Interviewer: The surface this binder covers is a patch of strands and loops on an RlpA-like double-psi beta-barrel domain-containing protein from Hymenoscyphus.

The target is: MQFPECILATLALSLPLASAFSGKATFYEPNGLGSCGQQLTADSGTVALSRSHDGNCGRTVRVNLNGRSVTAKVADACSGCVSDGIDLTKSKFLELGGNTGTASLSVSWDFV

The starting minibinder, 66 residues long, is: MDFEKLIKETKTLEELAAVAYMVEDEYDELLEAEADDEEIIHELREELRNLEYAIRSRALEIKAAQ

Co-folded model of the target and the binder:
Amino acid sequence: MQFPECILATLALSLPLASAFSGKATFYEPNGLGSCGQQLTADSGTVALSRSHDGNCGRTVRVNLNGRSVTAKVADACSGCVSDGIDLTKSKFLELGGNTGTASLSVSWDFV
Amino acid sequence: MDFEKLIKETKTLEELAAVAYMVEDEYDELLEAEADDEEIIHELREELRNLEYAIRSRALEIKAAQ
Repeated sequence: MQFPECILATLALSLPLASAFSGKATFYEPNGLGSCGQQLTADSGTVALSRSHDGNCGRTVRVNLNGRSVTAKVADACSGCVSDGIDLTKSKFLELGGNTGTASLSVSWDFV
Repeated sequence: MDFEKLIKETKTLEELAAVAYMVEDEYDELLEAEADDEEIIHELREELRNLEYAIRSRALEIKAAQ
């Protein structure tokens, strides 16, 4: 009996019960043609996803840490990332609260 | 292995794909061997990424020459 709400109230207030991904966020400074066909720089505002998330070019992710949230467009592949790890362009990593002396941040993220 | 040279020497997409598999195999092995060293892992990831950029650029050159 975890959700005794009426159907109409549940529908009006319901958010999709989607599991956010959890993983390490690192940063990188791309300088080249990314896997989605875009020439990338450290200021592109983009993210690289692992092989397990192939096929998501052009989608936007929201990355959350400690009450901070950033969005980034998927524009590259991170062949060295494991599972739900992500690689953010430097500008997005800094917005999330990282700095260049931080090896990684433990984040949650989801497609939006 | 001098992958940058191998990439530049490819003339067909089939040859380039063979080099791309060799790069993937070598860096999968290197990343596993150095998994406990975050600084080396970062360095290897940057090397791999730069090779992947070179492969994609070479693919466009080959396509443009067809």

How do they meet?

Designer: Mostly through the binder's third helix, which lies across target Y28, the stretch from P30 to S35, and D76, S79, G80 and D87. Helix 2 reaches target R51. All structures and binding changes here are computed predictions, not laboratory measurements. Each variant mutates the best binder so far, which we call the reference.

Interviewer: Take E38Q with Y53D, in helix 3. E38 rests on target A103, while Y53 covers target P30 to L33 and hydrogen-bonds to target D76. Is this variant a stronger or weaker binder than the start?

Designer: Much weaker, by prediction, with no reliable placement on the target. Losing the tyrosine's broad contact may contribute, but I cannot separate the mutations.

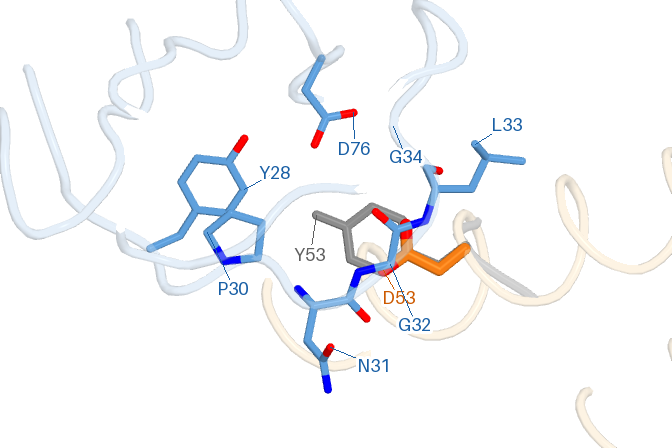
Y53D is overlaid on the earlier pose near target P30 to G34 and D76, with the old side chain gray, the new one orange and target residues blue. In every panel, a dashed line is a polar contact in that particular model; some don't hold up in repeat predictions, and the text doesn't count them.

Interviewer: R56, in helix 3, lies along target L33 to S35, hydrogen-bonds to that leucine's backbone and forms a salt bridge with target D76. Does binding survive Y53I with R56Q intact?

Designer: No, it is predicted to weaken sharply, and the new contacts are uncertain. Glutamine is shorter than arginine and uncharged, so it may serve that site poorly.

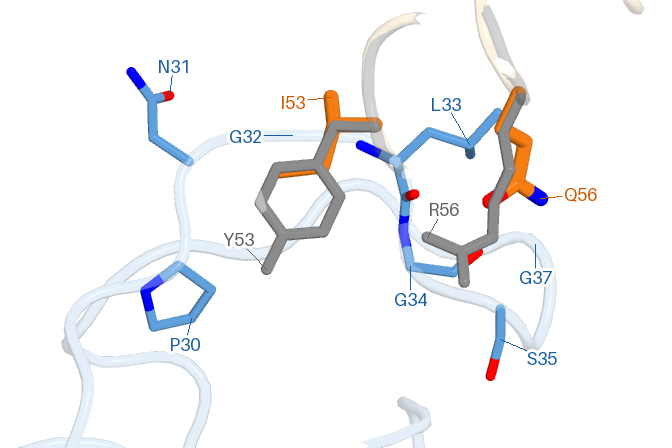
R56Q and Y53I are laid onto the earlier pose beside target P30 to S35.

Interviewer: E24, in helix 2, pairs with target R51. Might E24W with Y53S make this a weaker binder?

Designer: Yes, weaker in the prediction, with no dependable bound arrangement. Tryptophan cannot keep the salt bridge, and serine covers less surface than tyrosine; either could matter.

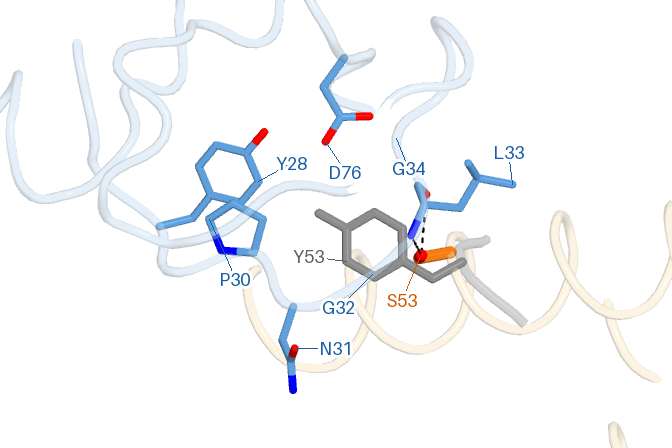
Y53S is shown with target Y28, P30 to G34 and D76.

Interviewer: At the same positions, facing target R51 and the P30 stretch, do E24Y and Y53H weaken or strengthen the grip?

Designer: They weaken the modelled grip, leaving the binder's position unclear. Keeping a ring at 53 is apparently insufficient when the charge at 24 also goes.

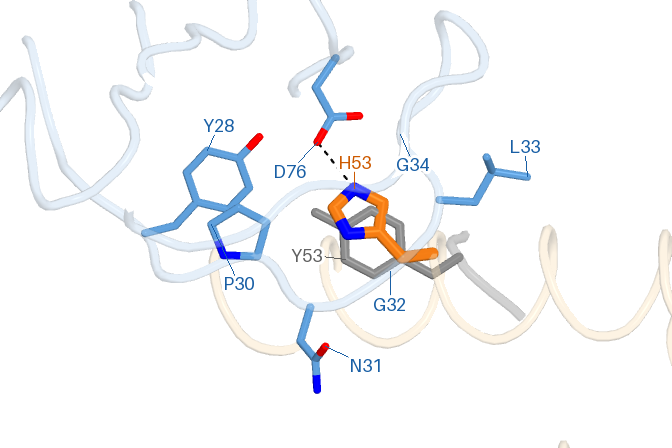
Y53H appears beside target Y28, P30 to G34 and D76.

Interviewer: Now E46W, Y53T and S57F, all in helix 3. Unlike Y53, E46 has no lasting target contact, and S57 only grazes target L33. Is this an improvement?

Designer: No, a large predicted regression, without a trustworthy complex. Two new aromatic side chains might crowd the interface, though the tyrosine changes too.

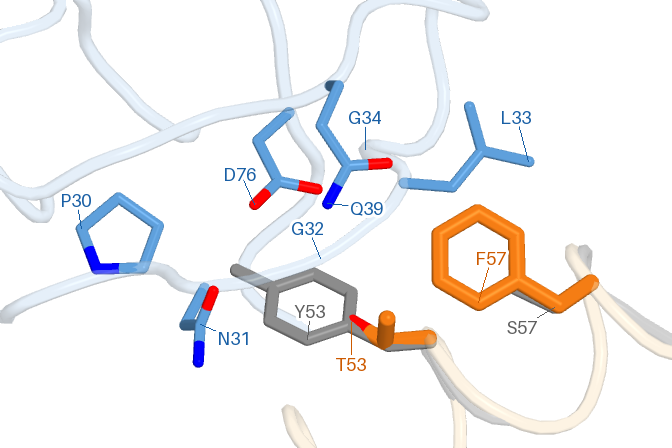
Y53T and S57F are overlaid on the earlier pose near target P30 to G34, Q39 and D76.

Interviewer: In helix 3, R49 leans on target Y28 and pairs with target D87, while N50 holds nothing steadily. Would R49H with N50H bind more weakly or more strongly?

Designer: Far more strongly, the prediction says, and this becomes the reference. H49 sits against target Y28 and C78 and hydrogen-bonds to target D87; H50 still makes no steady contact. Binder H42 and E46 now meet target F27 and Y28, respectively. A compact ring at 49 may let the helix settle closer while retaining a polar bond, although neither mutation is tested alone.

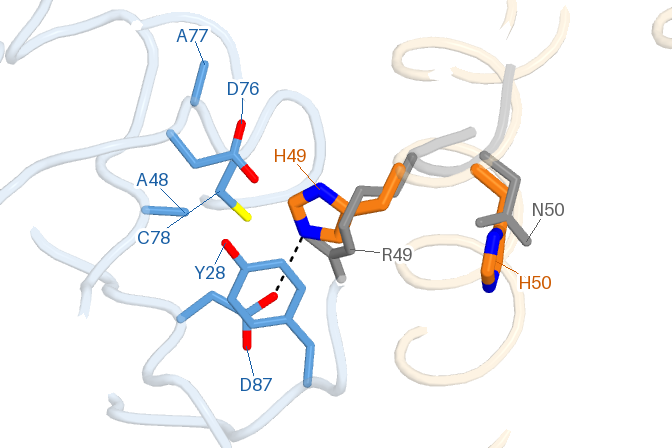
R49H and N50H are shown with target Y28, C78 and D87.

Interviewer: In this reference, helix 3's R45 hydrogen-bonds to target T26 and touches target C78. E52 hydrogen-bonds to target S79, and Y53 covers target P30 to G34. Is a variant with R45E, E52Q and Y53V stronger or weaker?

Designer: Far weaker, as computed, and it finds no convincing seat. Reversing the charge at 45 near target D87 is one plausible cause among these changes.

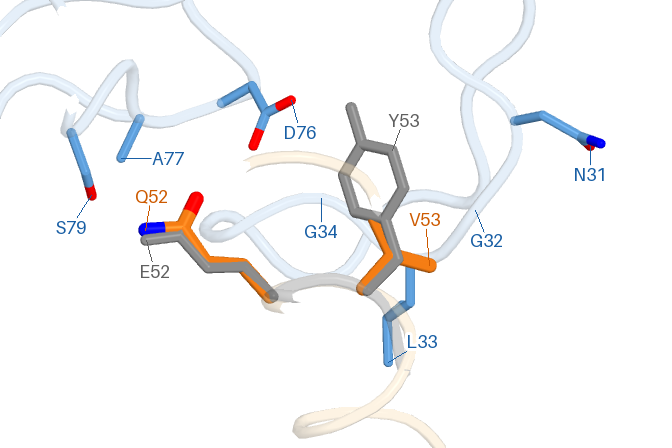
Y53V and E52Q are laid onto the earlier pose near target N31 to G34, D76 and S79.

Interviewer: Binder E26, in helix 2, has no regular target partner, whereas Y53 has its packing and its bond to target D76. Does binding survive E26H with Y53E?

Designer: No, predicted binding falls steeply. The complex is too uncertain for contacts to explain why, or to single out either mutation.

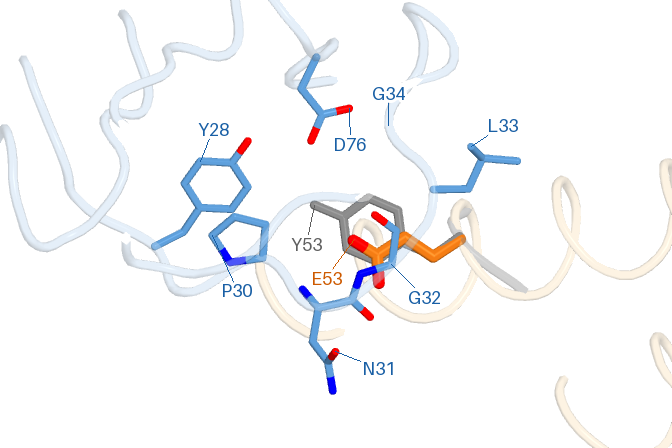
Y53E is overlaid on the earlier pose beside target P30 to G34 and D76.

Interviewer: Binder D28, in helix 2, forms a salt bridge with target R51, and R56 follows target L33 to S35. Do D28Y and R56T make a weaker binder?

Designer: Yes, a much weaker one is expected, with no settled placement. Tyrosine gives up the charge pair, and threonine is probably too short to reach the target backbone as arginine does.

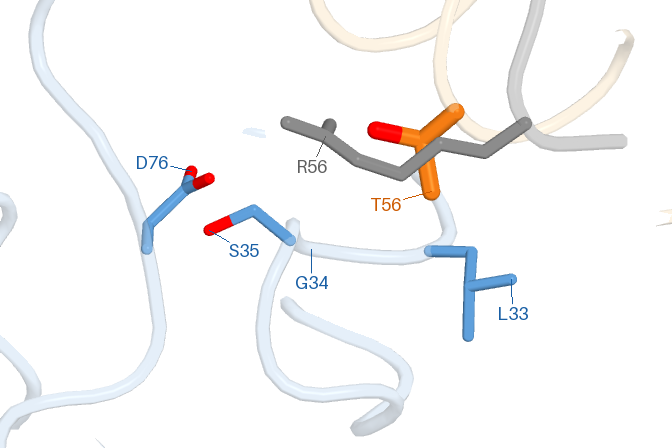
R56T is shown with target L33, G34, S35 and D76.

Interviewer: E46 rests against target Y28, and E52 bonds to target S79. Do E46D and E52S loosen or tighten the grip?

Designer: They loosen it, in the prediction. D46 only brushes target Y28, and S52 has no stable contact, though H42 gains a hydrogen bond to the backbone of target F27. Both shortened side chains seem to lose reach.

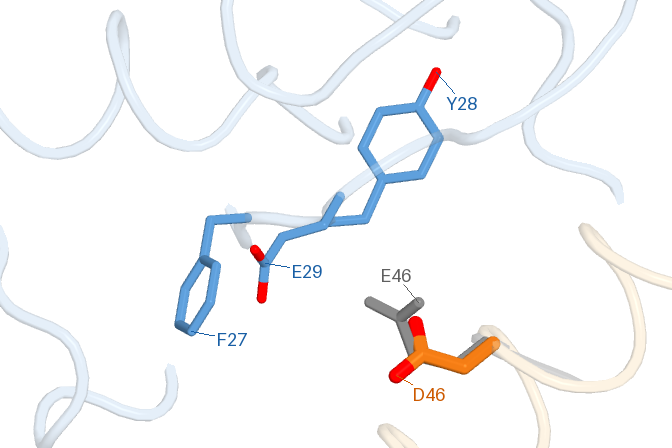
E46D appears beside target F27, Y28 and E29.

Interviewer: Consider E38D, E46N and Y53E. The old residues touch target A103, Y28, and the P30 stretch plus D76, respectively. Does this variant improve binding?

Designer: Yes, it is a predicted improvement, and the new reference. D38 keeps target A103 and adds a salt bridge to target K24. N46 skims target F27 and Y28. E53 touches target G32 and hydrogen-bonds to the backbone of target N31, despite lying near the similarly charged target D76. R45 gains packing against target T26 and a salt bridge to target D87.

The new charge pairs may offset the lost ring. Y53E also appears in the poorly rated variant with E26H, so its companions seem to matter.

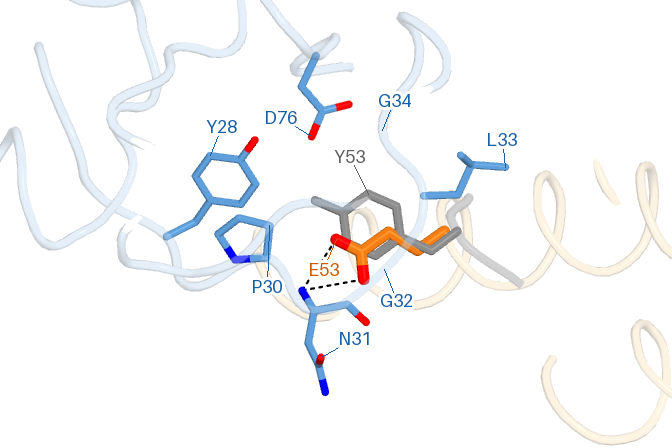
Y53E is shown among target Y28, P30 to G34 and D76.

Interviewer: R45 now engages target T26, C78, G80 and D87, while R56 holds target L33 to S35 and D76. Would R45M with R56K bind more weakly or more strongly?

Designer: Much more weakly, by prediction, with no clear docking position. Methionine cannot form a salt bridge. Lysine keeps the charge but lacks arginine's flat, hydrogen-bonding end, so either loss could contribute.

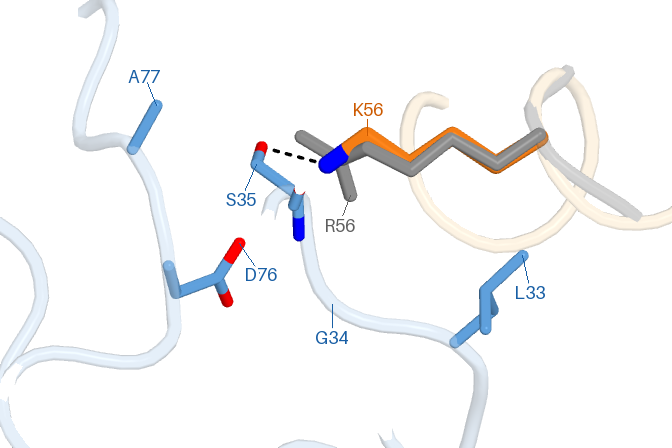
R56K appears with target L33 to S35, D76 and A77.

Interviewer: Binder L31, in helix 2, grazes target G80; R45 and E52 bond to target T26 and S79. Is the variant with L31P, R45E and E52W stronger or weaker?

Designer: Far weaker, as modelled, and its contacts cannot be trusted. Proline may disrupt the helix, glutamate may repel target D87, and tryptophan may not fit beside target S79.

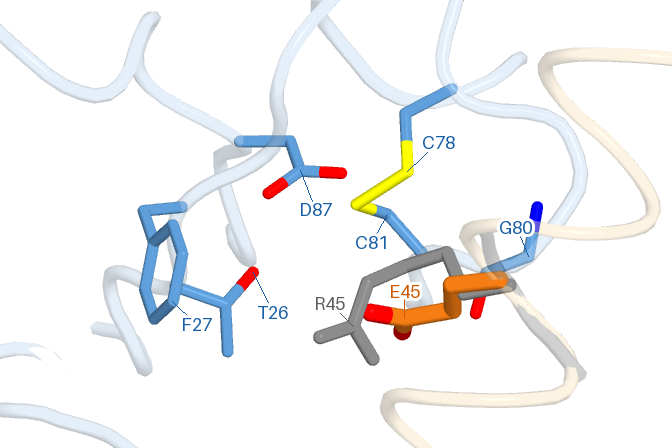
R45E is laid onto the earlier pose near target T26, C78, G80 and D87.

Interviewer: E24 pairs with target R51, and H49 nestles among target Y28, C78 and D87. Does binding come through E24D with H49Q intact?

Designer: No, it is predicted to weaken greatly, leaving no well-defined complex. Aspartate preserves charge with less reach, and glutamine offers hydrogen bonds without a ring, so shape may matter at either site.

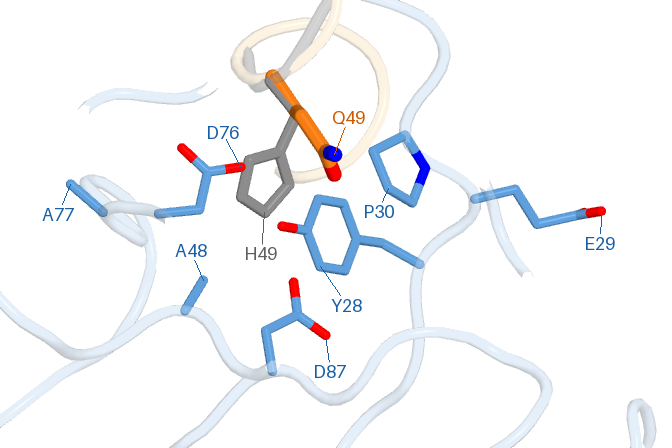
H49Q is overlaid on the earlier pose beside target Y28, D76 and D87.

Interviewer: D38 contacts target K24 and A103, and binder L48, also in helix 3, lies against target S79. Might D38E with L48K make a weaker binder?

Designer: Yes, weaker by prediction. E38 keeps target A103 but loses the salt bridge, while K48 hydrogen-bonds to target S79. N46 and E53 gain contacts, but E24 loses target R51, and R45 loses packing against target T26 and C78. The interface seems to shift, with losses outweighing gains.

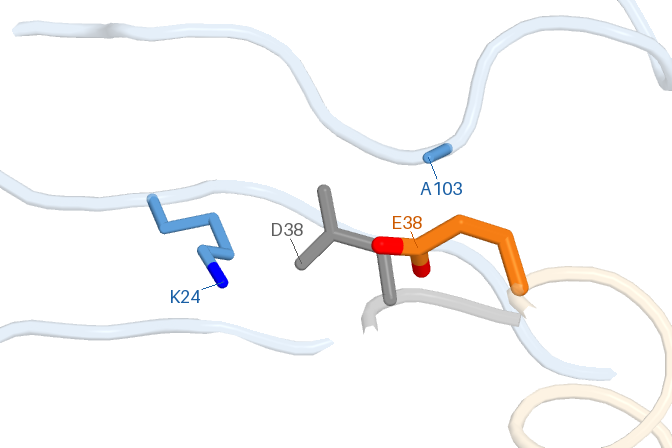
D38E is shown with target K24 and A103.

Interviewer: I41, in helix 3, has no persistent target contact, while H49 meets target Y28, C78 and D87. Do I41A and H49R weaken or strengthen the grip?

Designer: They weaken the computed grip severely, and no reliable arrangement emerges. Restoring arginine may undo histidine's close fit, though alanine could contribute.

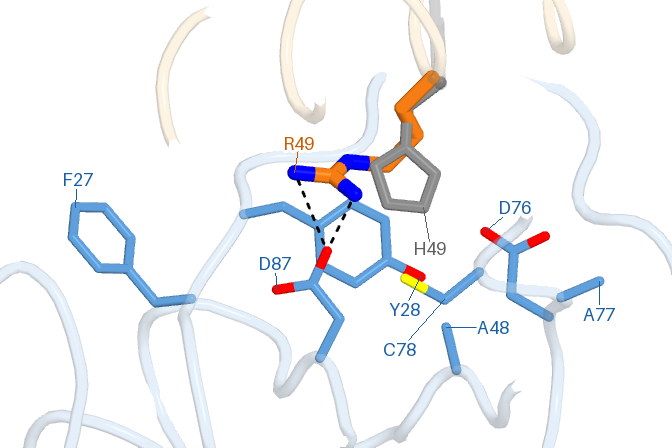
H49R appears among target F27, Y28, C78 and D87.

Interviewer: What about H49R with L48D, which replaces the leucine against target S79? Is that an improvement?

Designer: No, a major predicted regression, again with uncertain placement. The shared H49R adds to the suspicion that histidine fits better, but trading leucine's packing for a charge could also be costly.

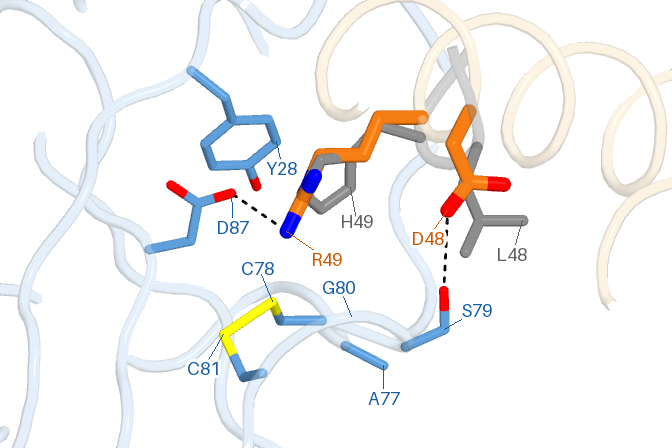
H49R and L48D are shown with target Y28, A77 to C81 and D87.

Interviewer: Neither Y21, in helix 2, nor I41 touches the target consistently. Would Y21R with I41E bind more weakly than the reference, or more strongly?

Designer: More strongly, the prediction suggests, so both are kept. Neither new residue makes a steady contact. N46 gains packing against target Y28 and a hydrogen bond to the backbone of target E29, and E53 meets target P30. Meanwhile, D38 loses target K24, and R45 loses target G80. The contacts do not directly explain the gain.

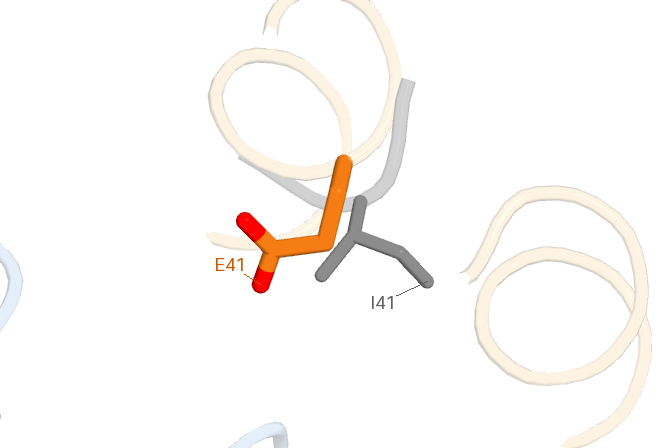
I41E is shown, with no target residue near enough to draw.

Interviewer: Which design comes out best overall?

Designer: That one, carrying Y21R, E38D, I41E, E46N, R49H, N50H and Y53E. It is predicted to bind far better than the start, with a confidently modelled interface.

Its sequence is: MDFEKLIKETKTLEELAAVARMVEDEYDELLEAEADDDEIEHELRNELHHLEEAIRSRALEIKAAQ

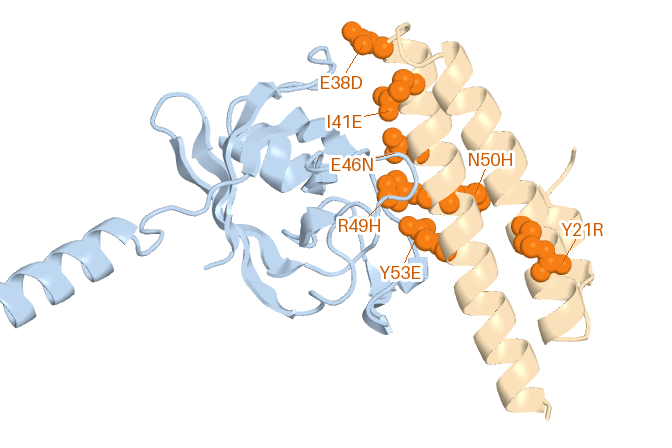
The whole final complex shows the target in pale blue and the binder in pale orange, with side chains that differ from the start as orange spheres.

Interviewer: So what does this target want from a binder?

Designer: The predictions favor a helix with arginine at 45, reaching target T26 and D87, a compact histidine at 49 against target Y28 and C78, and arginine at 56, spanning target L33 to S35 and pairing with target D76. They favor leucine at 48 and glutamate at 52 around target S79, and glutamate at 24 facing target R51. Binder D38, H42, N46 and L60 extend the footprint to target A103, F27, Y28 and L33, respectively. Position 53 can pack as tyrosine or, with suitable companions, bond to the target backbone as glutamate.

Because the mutations come in groups, each preference is an inference. Taken together, the predictions favor avoiding replacements for either arginine or the histidine at 49, charges at 48, loss of glutamate at 24 or 52, and proline within helix 2.